Mutations of a minibinder against a SnoaL-like protein

The target was a SnoaL-like domain-containing protein from Pseudomonadota. Its binding site combined hydrophobic and polar strand residues with part of a helix and several loops bearing charged side chains.

Target sequence: MNDLERLSAERACEKIVKQFAIFNDLGELEKLANLFVEDGSFARPLDPENPTVGRSEILAMLEARAPRLSRHIMTNIVIDVEGPDEARGISYVSFLSTTDVEAARPVAAEAQLFVGEYHDRFVRMPEGWRLKSRKGSMTLILNS

Starting binder, 63 residues: MTAKERRRALLVMLMKLILKDNNYEASDEEVAKIYDKDIANAPVIDIFDLRVQVRKYIKKARQ

This is the structural model for those sequences.
């Protein structure tokens, strides 16, 4: 694998990490689910040991959530390319949120600032790179 | 500790934070009862769902 191929893979996977946050926050849930392969899995921070398996199942789970306004800020995104068609990533996520979706903006966030991690597996498909799995965890909670 | 037990511990800890934010004083025993009756089988996908369920309980308890 040459340096250009490796850099391209790293850039594509890092973009997926950022797109996940953007699509989640903006309610583009079909685009979010399409970041996964058909049999991909997503383990949420509140239930990290019980992944939702399947793109369709992930979409259904995301659509069932309570209304929200959130911003997920991704930092410390490190992609490790393991081969021409495989990569893994680690990233930190910080998010603030509110259930008060009707309020005029800017709106006060709920008291908790969450800081967590995502551990990701990526595979290269004919249509581009995709998430094979994403596993979230909570590391720190700042309660103001 | 089982996965189910770890999930309960996490949700109970978060419930205590939410109760405190809403100025609702609850003993550890009351929090456990709220979880077992109202949260364990509810569709709690993330922190937003947990906030909704806890606030529903507070509202009912204050009636």
């Amino acid at each position: 694998m040459n340096d250009l191929e490796r850099l391209s893979a790293e850039r594509a996977c890092e973009k997926i990490v950022k797109q996940f946050a953007i699509f989640n926050d903006l309610g583009e849930l079909e685009k979010l689910a399409n970041l996964f392969v058909e049999d991909g899995s997503f383990a949420r921070p509140l239930d990290p040991e019980n992944p939702t398996v399947g793109r369709s199942e992930i979409l259904a789970m995301l659509e069932a959530r309570a209304p929200r306004l959130s911003r997920h800020i991704m930092t410390n995104i490190v992609i490790d390319v393991e081969g021409p068609d495989e990569a893994r990533g680690i990233s930190y996520v910080s998010f603030l949120s509110t259930t008060d979706v009707e309020a005029a903006r800017p709106v006060a966030a709920e008291a908790q600032l969450f800081v967590g991690e995502y551990h990701d597996r990526f595979v290269r498909m004919p249509e581009g790179w995709r998430l094979k799995s994403r596993k979230g965890s909570m590391t720190l909670i700042l309660n103001s | 500790m089982t996965a189910k037990e770890r999930r309960r511990a996490l949700l109970v800890m978060l419930m205590k934070l939410i109760l405190k934010d809403n100025n609702y004083e609850a003993s550890d025993e009351e929090v456990a009862k709220i979880y077992d009756k109202d949260i364990a089988n509810a569709p709690v996908i993330d922190i937003f769902d947990l906030r909704v369920q806890v606030r529903k309980y507070i509202k009912k308890a204050r009636q």

In the starting design, binder helix 1 lay against target L46, F114 and I141. A binder loop carrying I45 and D46 met target R44, M61, A64, R65 and R68, while helix 3 reached target residues including F95, S97, T99, E110 and Q112. All structures were modeled, so every binding effect described here is a prediction rather than a measurement. Each mutant was made from, and compared with, the best design up to that point, called the working design.

Mutant 1. For L10I with D46Q, the model expected binding to fall sharply. Binder L10 in helix 1 had rested against target L46, and binder D46 in the loop had formed a salt bridge with target R68. The mutant could not be placed reliably on the target. Losing the charge may have mattered, but neither mutation could be singled out.

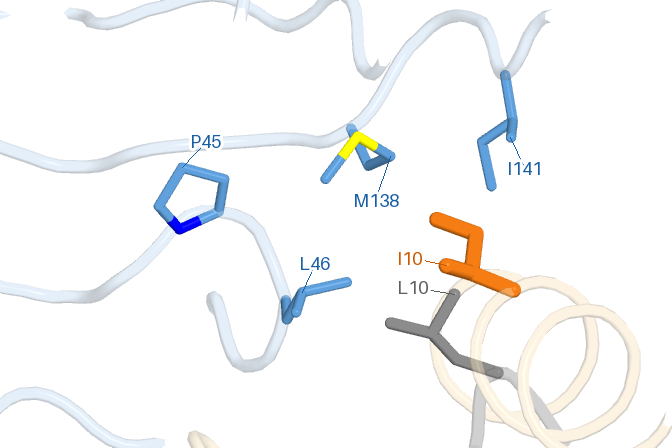
Close-up of binder L10I, with the old side chain in gray, the new one in orange, and target P45, L46, M138 and I141 in blue. Dashes in these pictures mark polar contacts in a single prediction; the discussion ignores those that don't recur across predictions.

Mutant 2. The L14V mutant was predicted to bind more strongly than the working design. In helix 1, leucine had touched target F114 and I141, whereas the shorter valine kept only F114. Binder L17 now reached target I141, and the loop contacts rearranged, suggesting that a smaller side chain let the binder settle differently. This mutant became the working design.

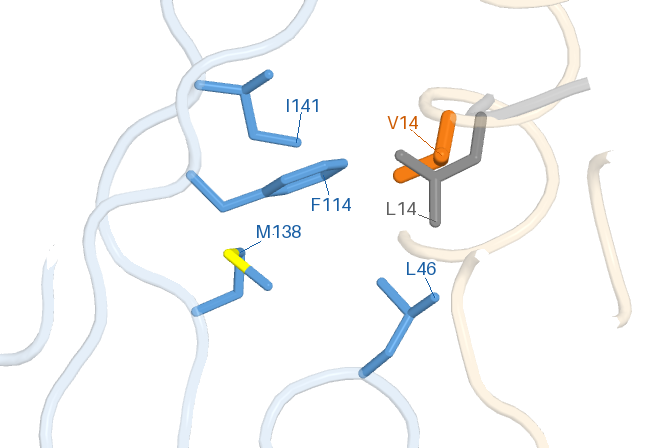
Binder L14V beside target L46, F114, M138 and I141.

Mutant 3. M13F was classed as roughly neutral for predicted affinity. Both methionine and phenylalanine at this helix 1 position leaned on target I141, so the aromatic ring apparently added little to an existing hydrophobic contact. M13 was retained.

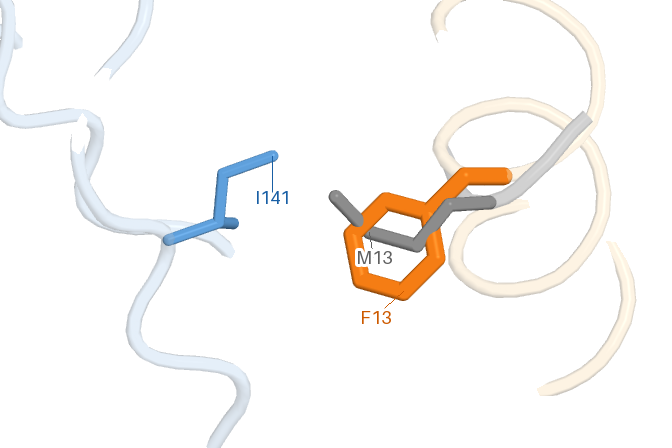
Binder M13F beside target I141.

Mutant 4. Checked in silico, R7L with F48D looked like an upgrade. In helix 1, binder L7 replaced a salt bridge to target D47 with a packing contact. In helix 3, binder F48 had lain against target R68, F95, S97 and T99. Aspartate gave up F95 but formed a salt bridge with R68 and a hydrogen bond to S97, plausibly suiting this largely polar patch despite the like charge of target E110 nearby. The comparison did not separate the mutations, and both were carried forward.

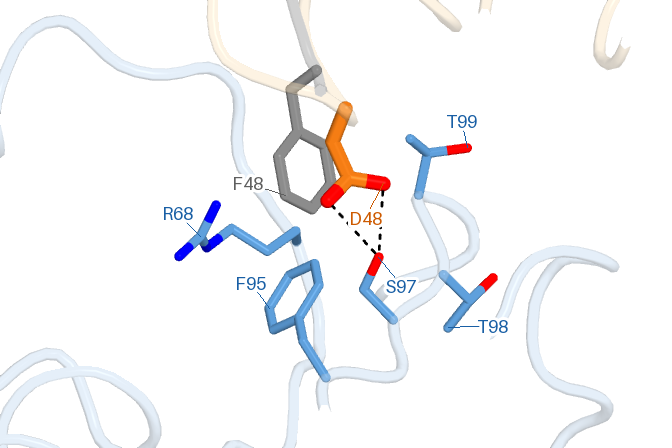
Binder F48D among target R68, F95, S97, T98 and T99.

Mutant 5. The modeled effect of R51K was a large reduction in target engagement. Binder R51 in helix 3 had donated hydrogen bonds to target S97 and Q112 while lying against target E110. Lysine kept the S97 bond and gained a salt bridge with E110, but lost Q112. Its compact amino group probably could not span the partners reached by arginine's broad guanidinium group. R51 stayed.

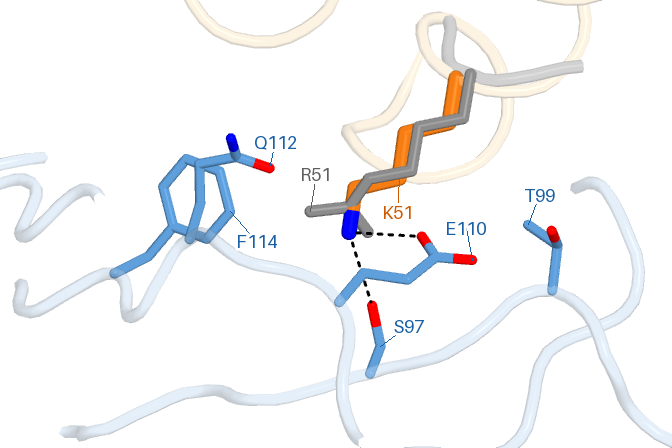
Binder R51K with target S97, T99, E110, Q112 and F114.

Mutant 6. For I47L with D49E, the model expected binding to drop steeply. Both positions lay in helix 3. Leucine preserved the contacts of binder I47 with target L46 and F114. Binder D49 had fitted against target R65 and A66 and hydrogen-bonded to the A66 backbone, whereas the longer glutamate only grazed A66. The salt bridge from binder D46 to target R68 also disappeared. These polar losses offered a likely explanation, although a cost from leucine's different shape could not be excluded. Neither mutation was kept.

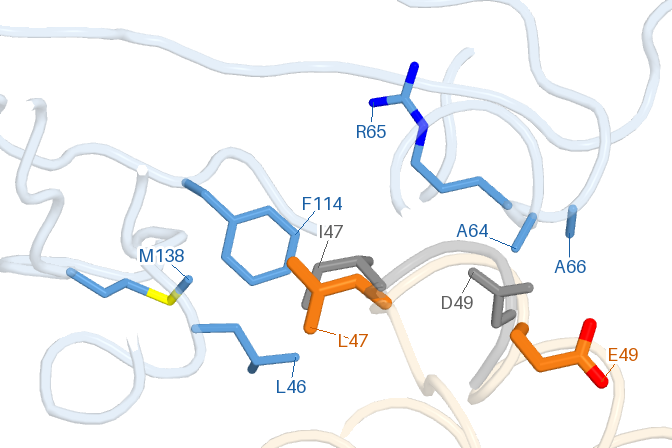
Binder I47L and D49E with target L46, A64, R65, A66, F114 and M138.

Mutant 7. The R51N mutant was predicted to bind more weakly than the working design. Asparagine still touched target E110 but lost the hydrogen bonds to target S97 and Q112, presumably because its amide sat too close to the binder backbone to reach them. The mutation was dropped.

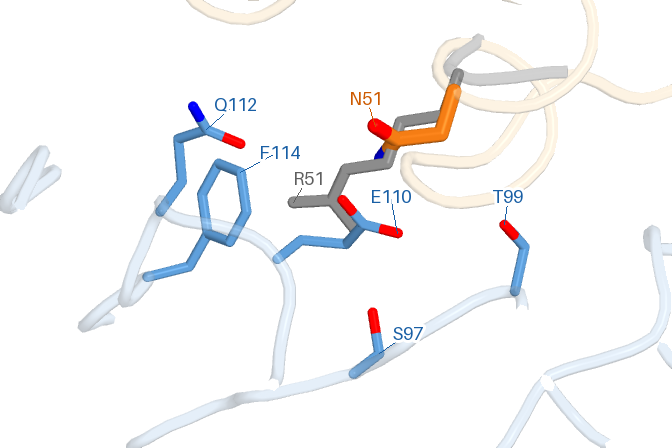
Binder R51N with target S97, T99, E110, Q112 and F114.

Mutant 8. R51T was classed as strongly reducing predicted affinity. Threonine and the neighboring binder V52 came to rest against target T99, but arginine's contacts with target S97, E110 and Q112 were gone. The new packing seemed a poor substitute for that polar network, and the working design was unchanged.

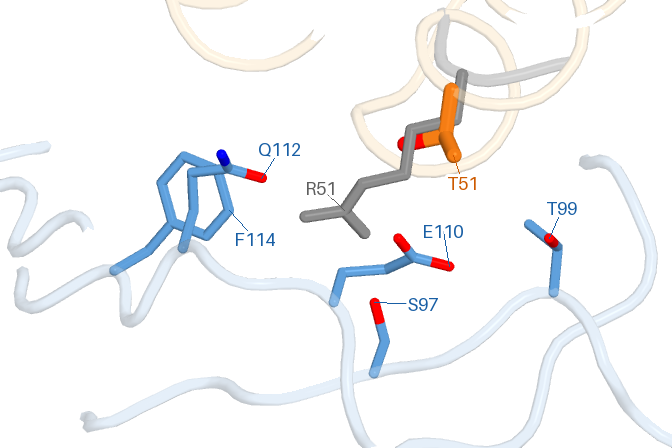
Binder R51T with target S97, T99, E110, Q112 and F114.

Mutant 9. Examined computationally, L17M looked like an improvement. Binder L17 in helix 1 had contacted target Q112 and N143, and methionine kept these while extending to target I141. In the loop, binder V44 gained a backbone hydrogen bond to target R44, and binder I45 regained target M61 and A64, although some packing by binder V44 and D49 was lost. The longer, flexible side chain may have fitted the strand surface better. L17M joined the working design.

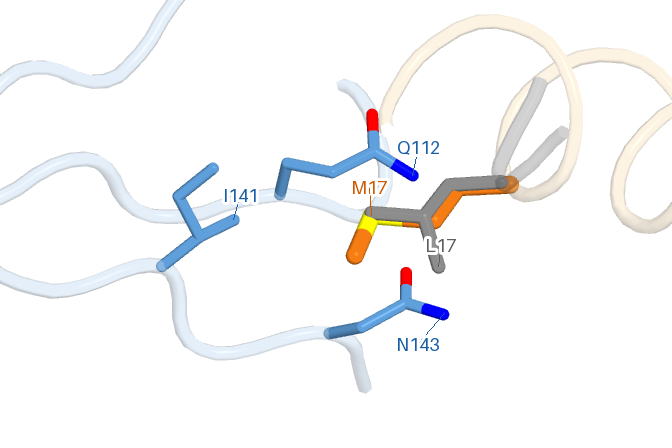
Binder L17M beside target Q112, I141 and N143.

Mutant 10. The computed effect of I47Y was reduced engagement relative to the working design. Tyrosine retained isoleucine's contacts with target L46 and F114 and added target M138, while binder D49 regained packing against target R65 and A66. These added contacts did not explain the decline; a bulky ring with a polar hydroxyl may have suited the hydrophobic patch poorly. I47 was retained.

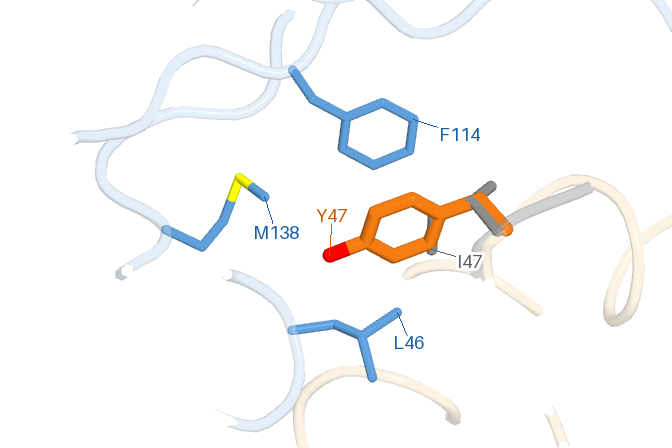
Binder I47Y beside target L46, F114 and M138.

Mutant 11. For D48F, the model expected binding to fall substantially. The restored phenylalanine lay against target R68, S70, S97 and T99, but could form neither the salt bridge with R68 nor the hydrogen bond to S97. Binder V44 also lost its backbone bond to target R44. This reversal isolated binder position 48 and supported the inference that polar pairing there was worth more than aromatic bulk. D48 stayed.

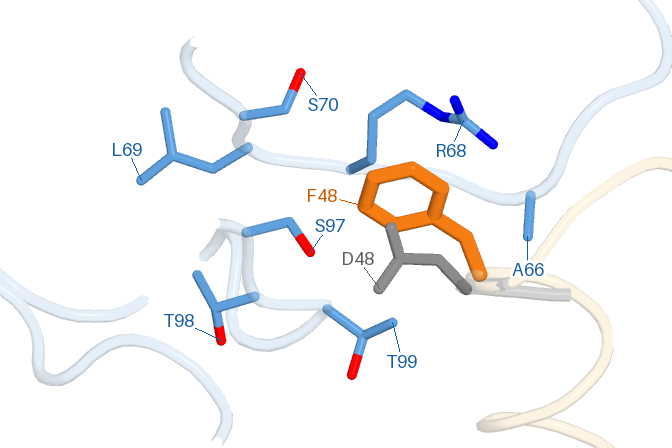
Binder D48F among target A66, R68, S70, S97 and T99.

Mutant 12. The mutant combining V14F and R51W was predicted to bind far more weakly than the working design. Binder V14 had touched target F114, and binder R51 had bonded to target S97 and Q112, but no dependable bound arrangement emerged for the mutant. The large rings may have crowded the interface, or removing arginine may have been enough on its own. Both mutations were discarded.

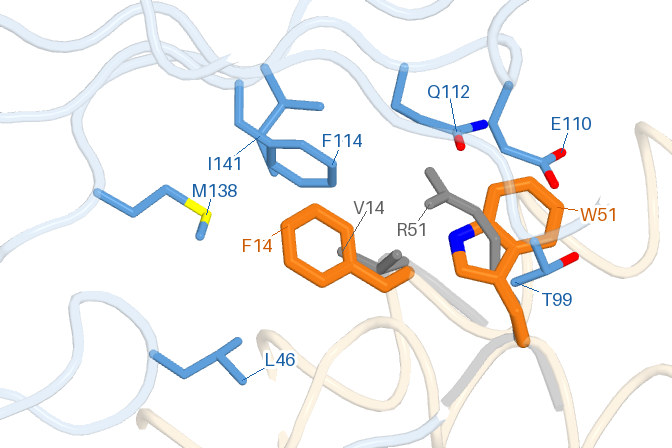
Binder V14F and R51W laid onto the earlier design's pose, with target L46, E110, Q112, F114 and I141.

Mutant 13. L10R was classed as about neutral for modeled affinity. Leucine had nestled against target L46 and M138, whereas arginine hydrogen-bonded to the target L46 backbone and touched target P48. The new contacts apparently offset the lost hydrophobic ones. The working design kept L10.

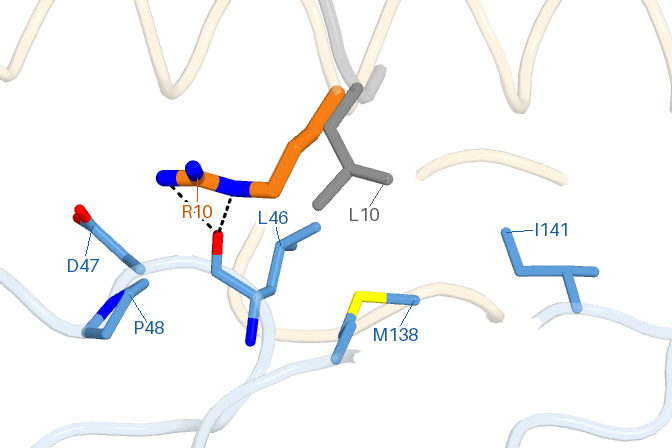
Binder L10R with target L46, D47, P48, M138 and I141.

Mutant 14. Checked again in silico, now alongside binder M17, R51N looked like a major downgrade. Asparagine once more kept target E110 without bonding to target S97 or Q112. This time binder R55 also lost its hydrogen bond to target T99, which may have deepened the penalty. The mutation was not kept.

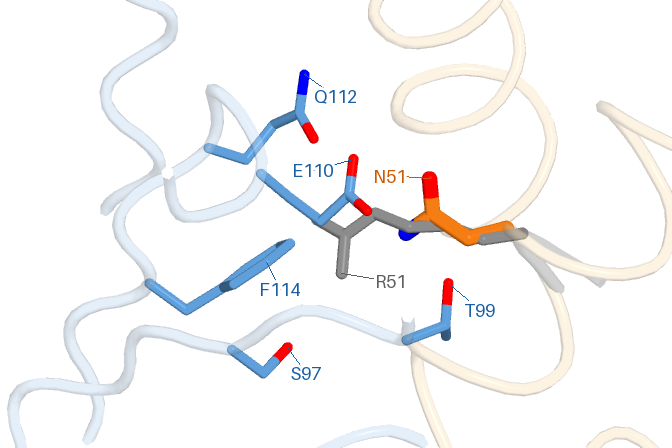
Binder R51N near target S97, T99, E110, Q112 and F114.

Mutant 15. The predicted effect of R51T, also repeated alongside binder M17, was reduced target engagement. Threonine again touched target T99 in place of arginine's partners. The contacts did not explain why the penalty was milder than before, but the direction again suggested a need for arginine's reach to target Q112. R51 was retained.

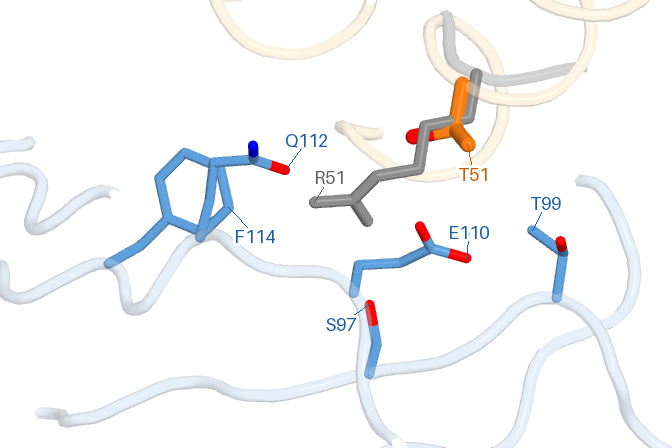
Binder R51T near target S97, T99, E110, Q112 and F114.

Mutant 16. For A3G, the model expected binding to hold. Binder A3, near the start of helix 1, had rested on target E49, which glycine scarcely reached. The methyl group therefore seemed to contribute little, and the working design remained as it was.

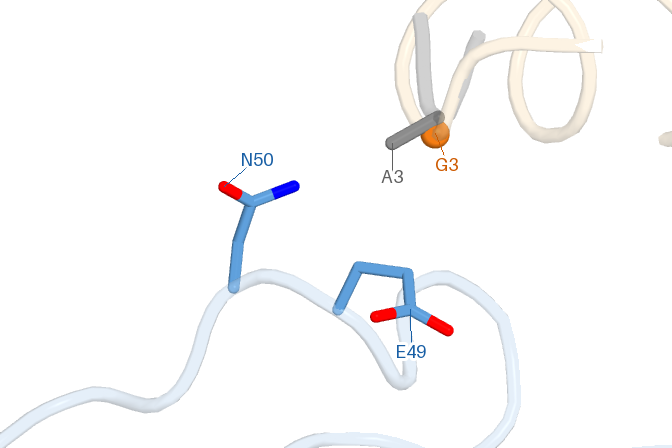
Binder A3G beside target E49 and N50.

Mutant 17. The I45D mutant was expected to show weaker binding than the working design. In the binder loop, isoleucine had covered target M61, A64 and R65. Aspartate kept M61 and the backbone hydrogen bond to target R44, and added a salt bridge with R44, but lost A64 and R65. The charge pair probably did not repay the lost packing and the cost of drawing a carboxylate out of water. I45 stayed.

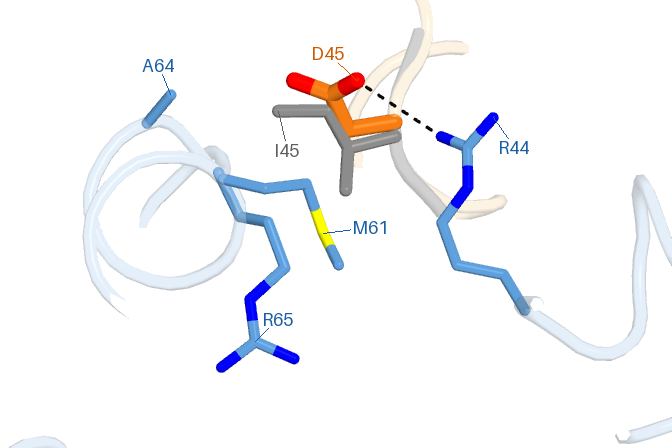
Binder I45D with target R44, M61, A64 and R65.

Mutant 18. A3K was classed as reducing predicted affinity. Lysine maintained alanine's contact with target E49 and added a hydrogen bond to its backbone, without forming a salt bridge. The contacts did not account for the decline, and A3 was retained.

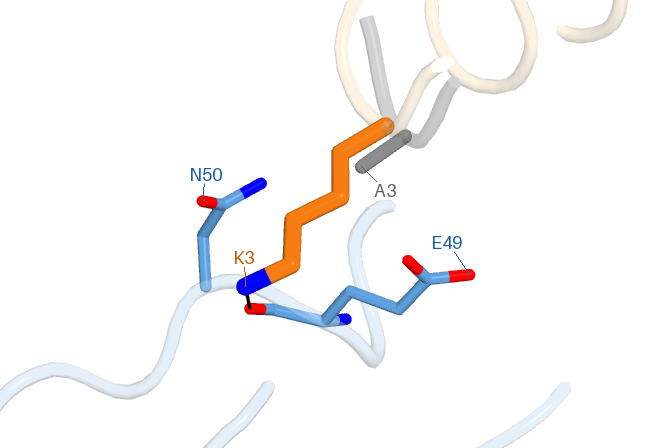
Binder A3K beside target E49 and N50.

The best design overall was mutant 9, which carried R7L, L14V, L17M and F48D. It was predicted to bind far better than the starting design, and its interface was modeled with confidence.

Final binder: MTAKERLRALLVMVMKMILKDNNYEASDEEVAKIYDKDIANAPVIDIDDLRVQVRKYIKKARQ

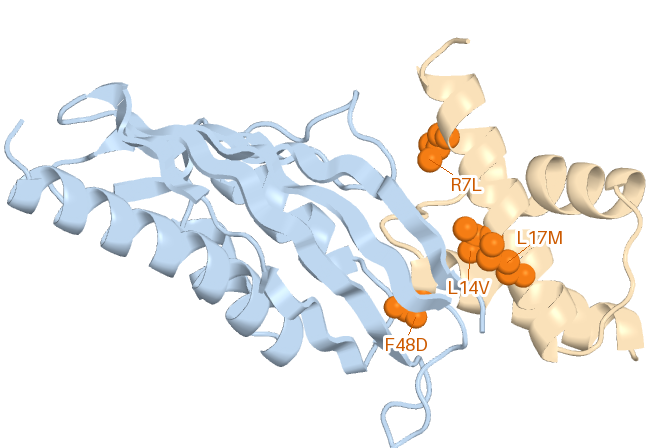
The whole final complex, with the target in pale blue, the binder in pale orange, and the side chains changed by R7L, L14V, L17M and F48D as orange spheres.

Taken together, the predictions favored a precise polar network on binder helix 3. Position 48 preferred aspartate, paired with target R68 and S97, over phenylalanine. Position 51 called for arginine, linking target S97 and Q112, and every replacement fared worse. Binder D46 paired with target R65 and R68, and binder D49 bonded to the target A66 backbone, although each was changed only alongside another mutation. The polar contacts of binder R6, D21 and R55 were not tested directly.

Around this network, the predictions favored hydrophobic side chains of moderate size: valine at binder position 14 against target F114, methionine at 17 reaching target I141, isoleucine at 45 over target M61 and A64, and isoleucine at 47 against target L46 and F114. Leucine at 7 was carried along without a separate test. Binder positions 10 and 13 tolerated arginine and phenylalanine, respectively, and position 3 accepted glycine. The changes to avoid, on these predictions, were replacing binder R51 or introducing tyrosine at 47, phenylalanine at 48, aspartate at 45 or lysine at 3, even where the new side chain offered an extra contact.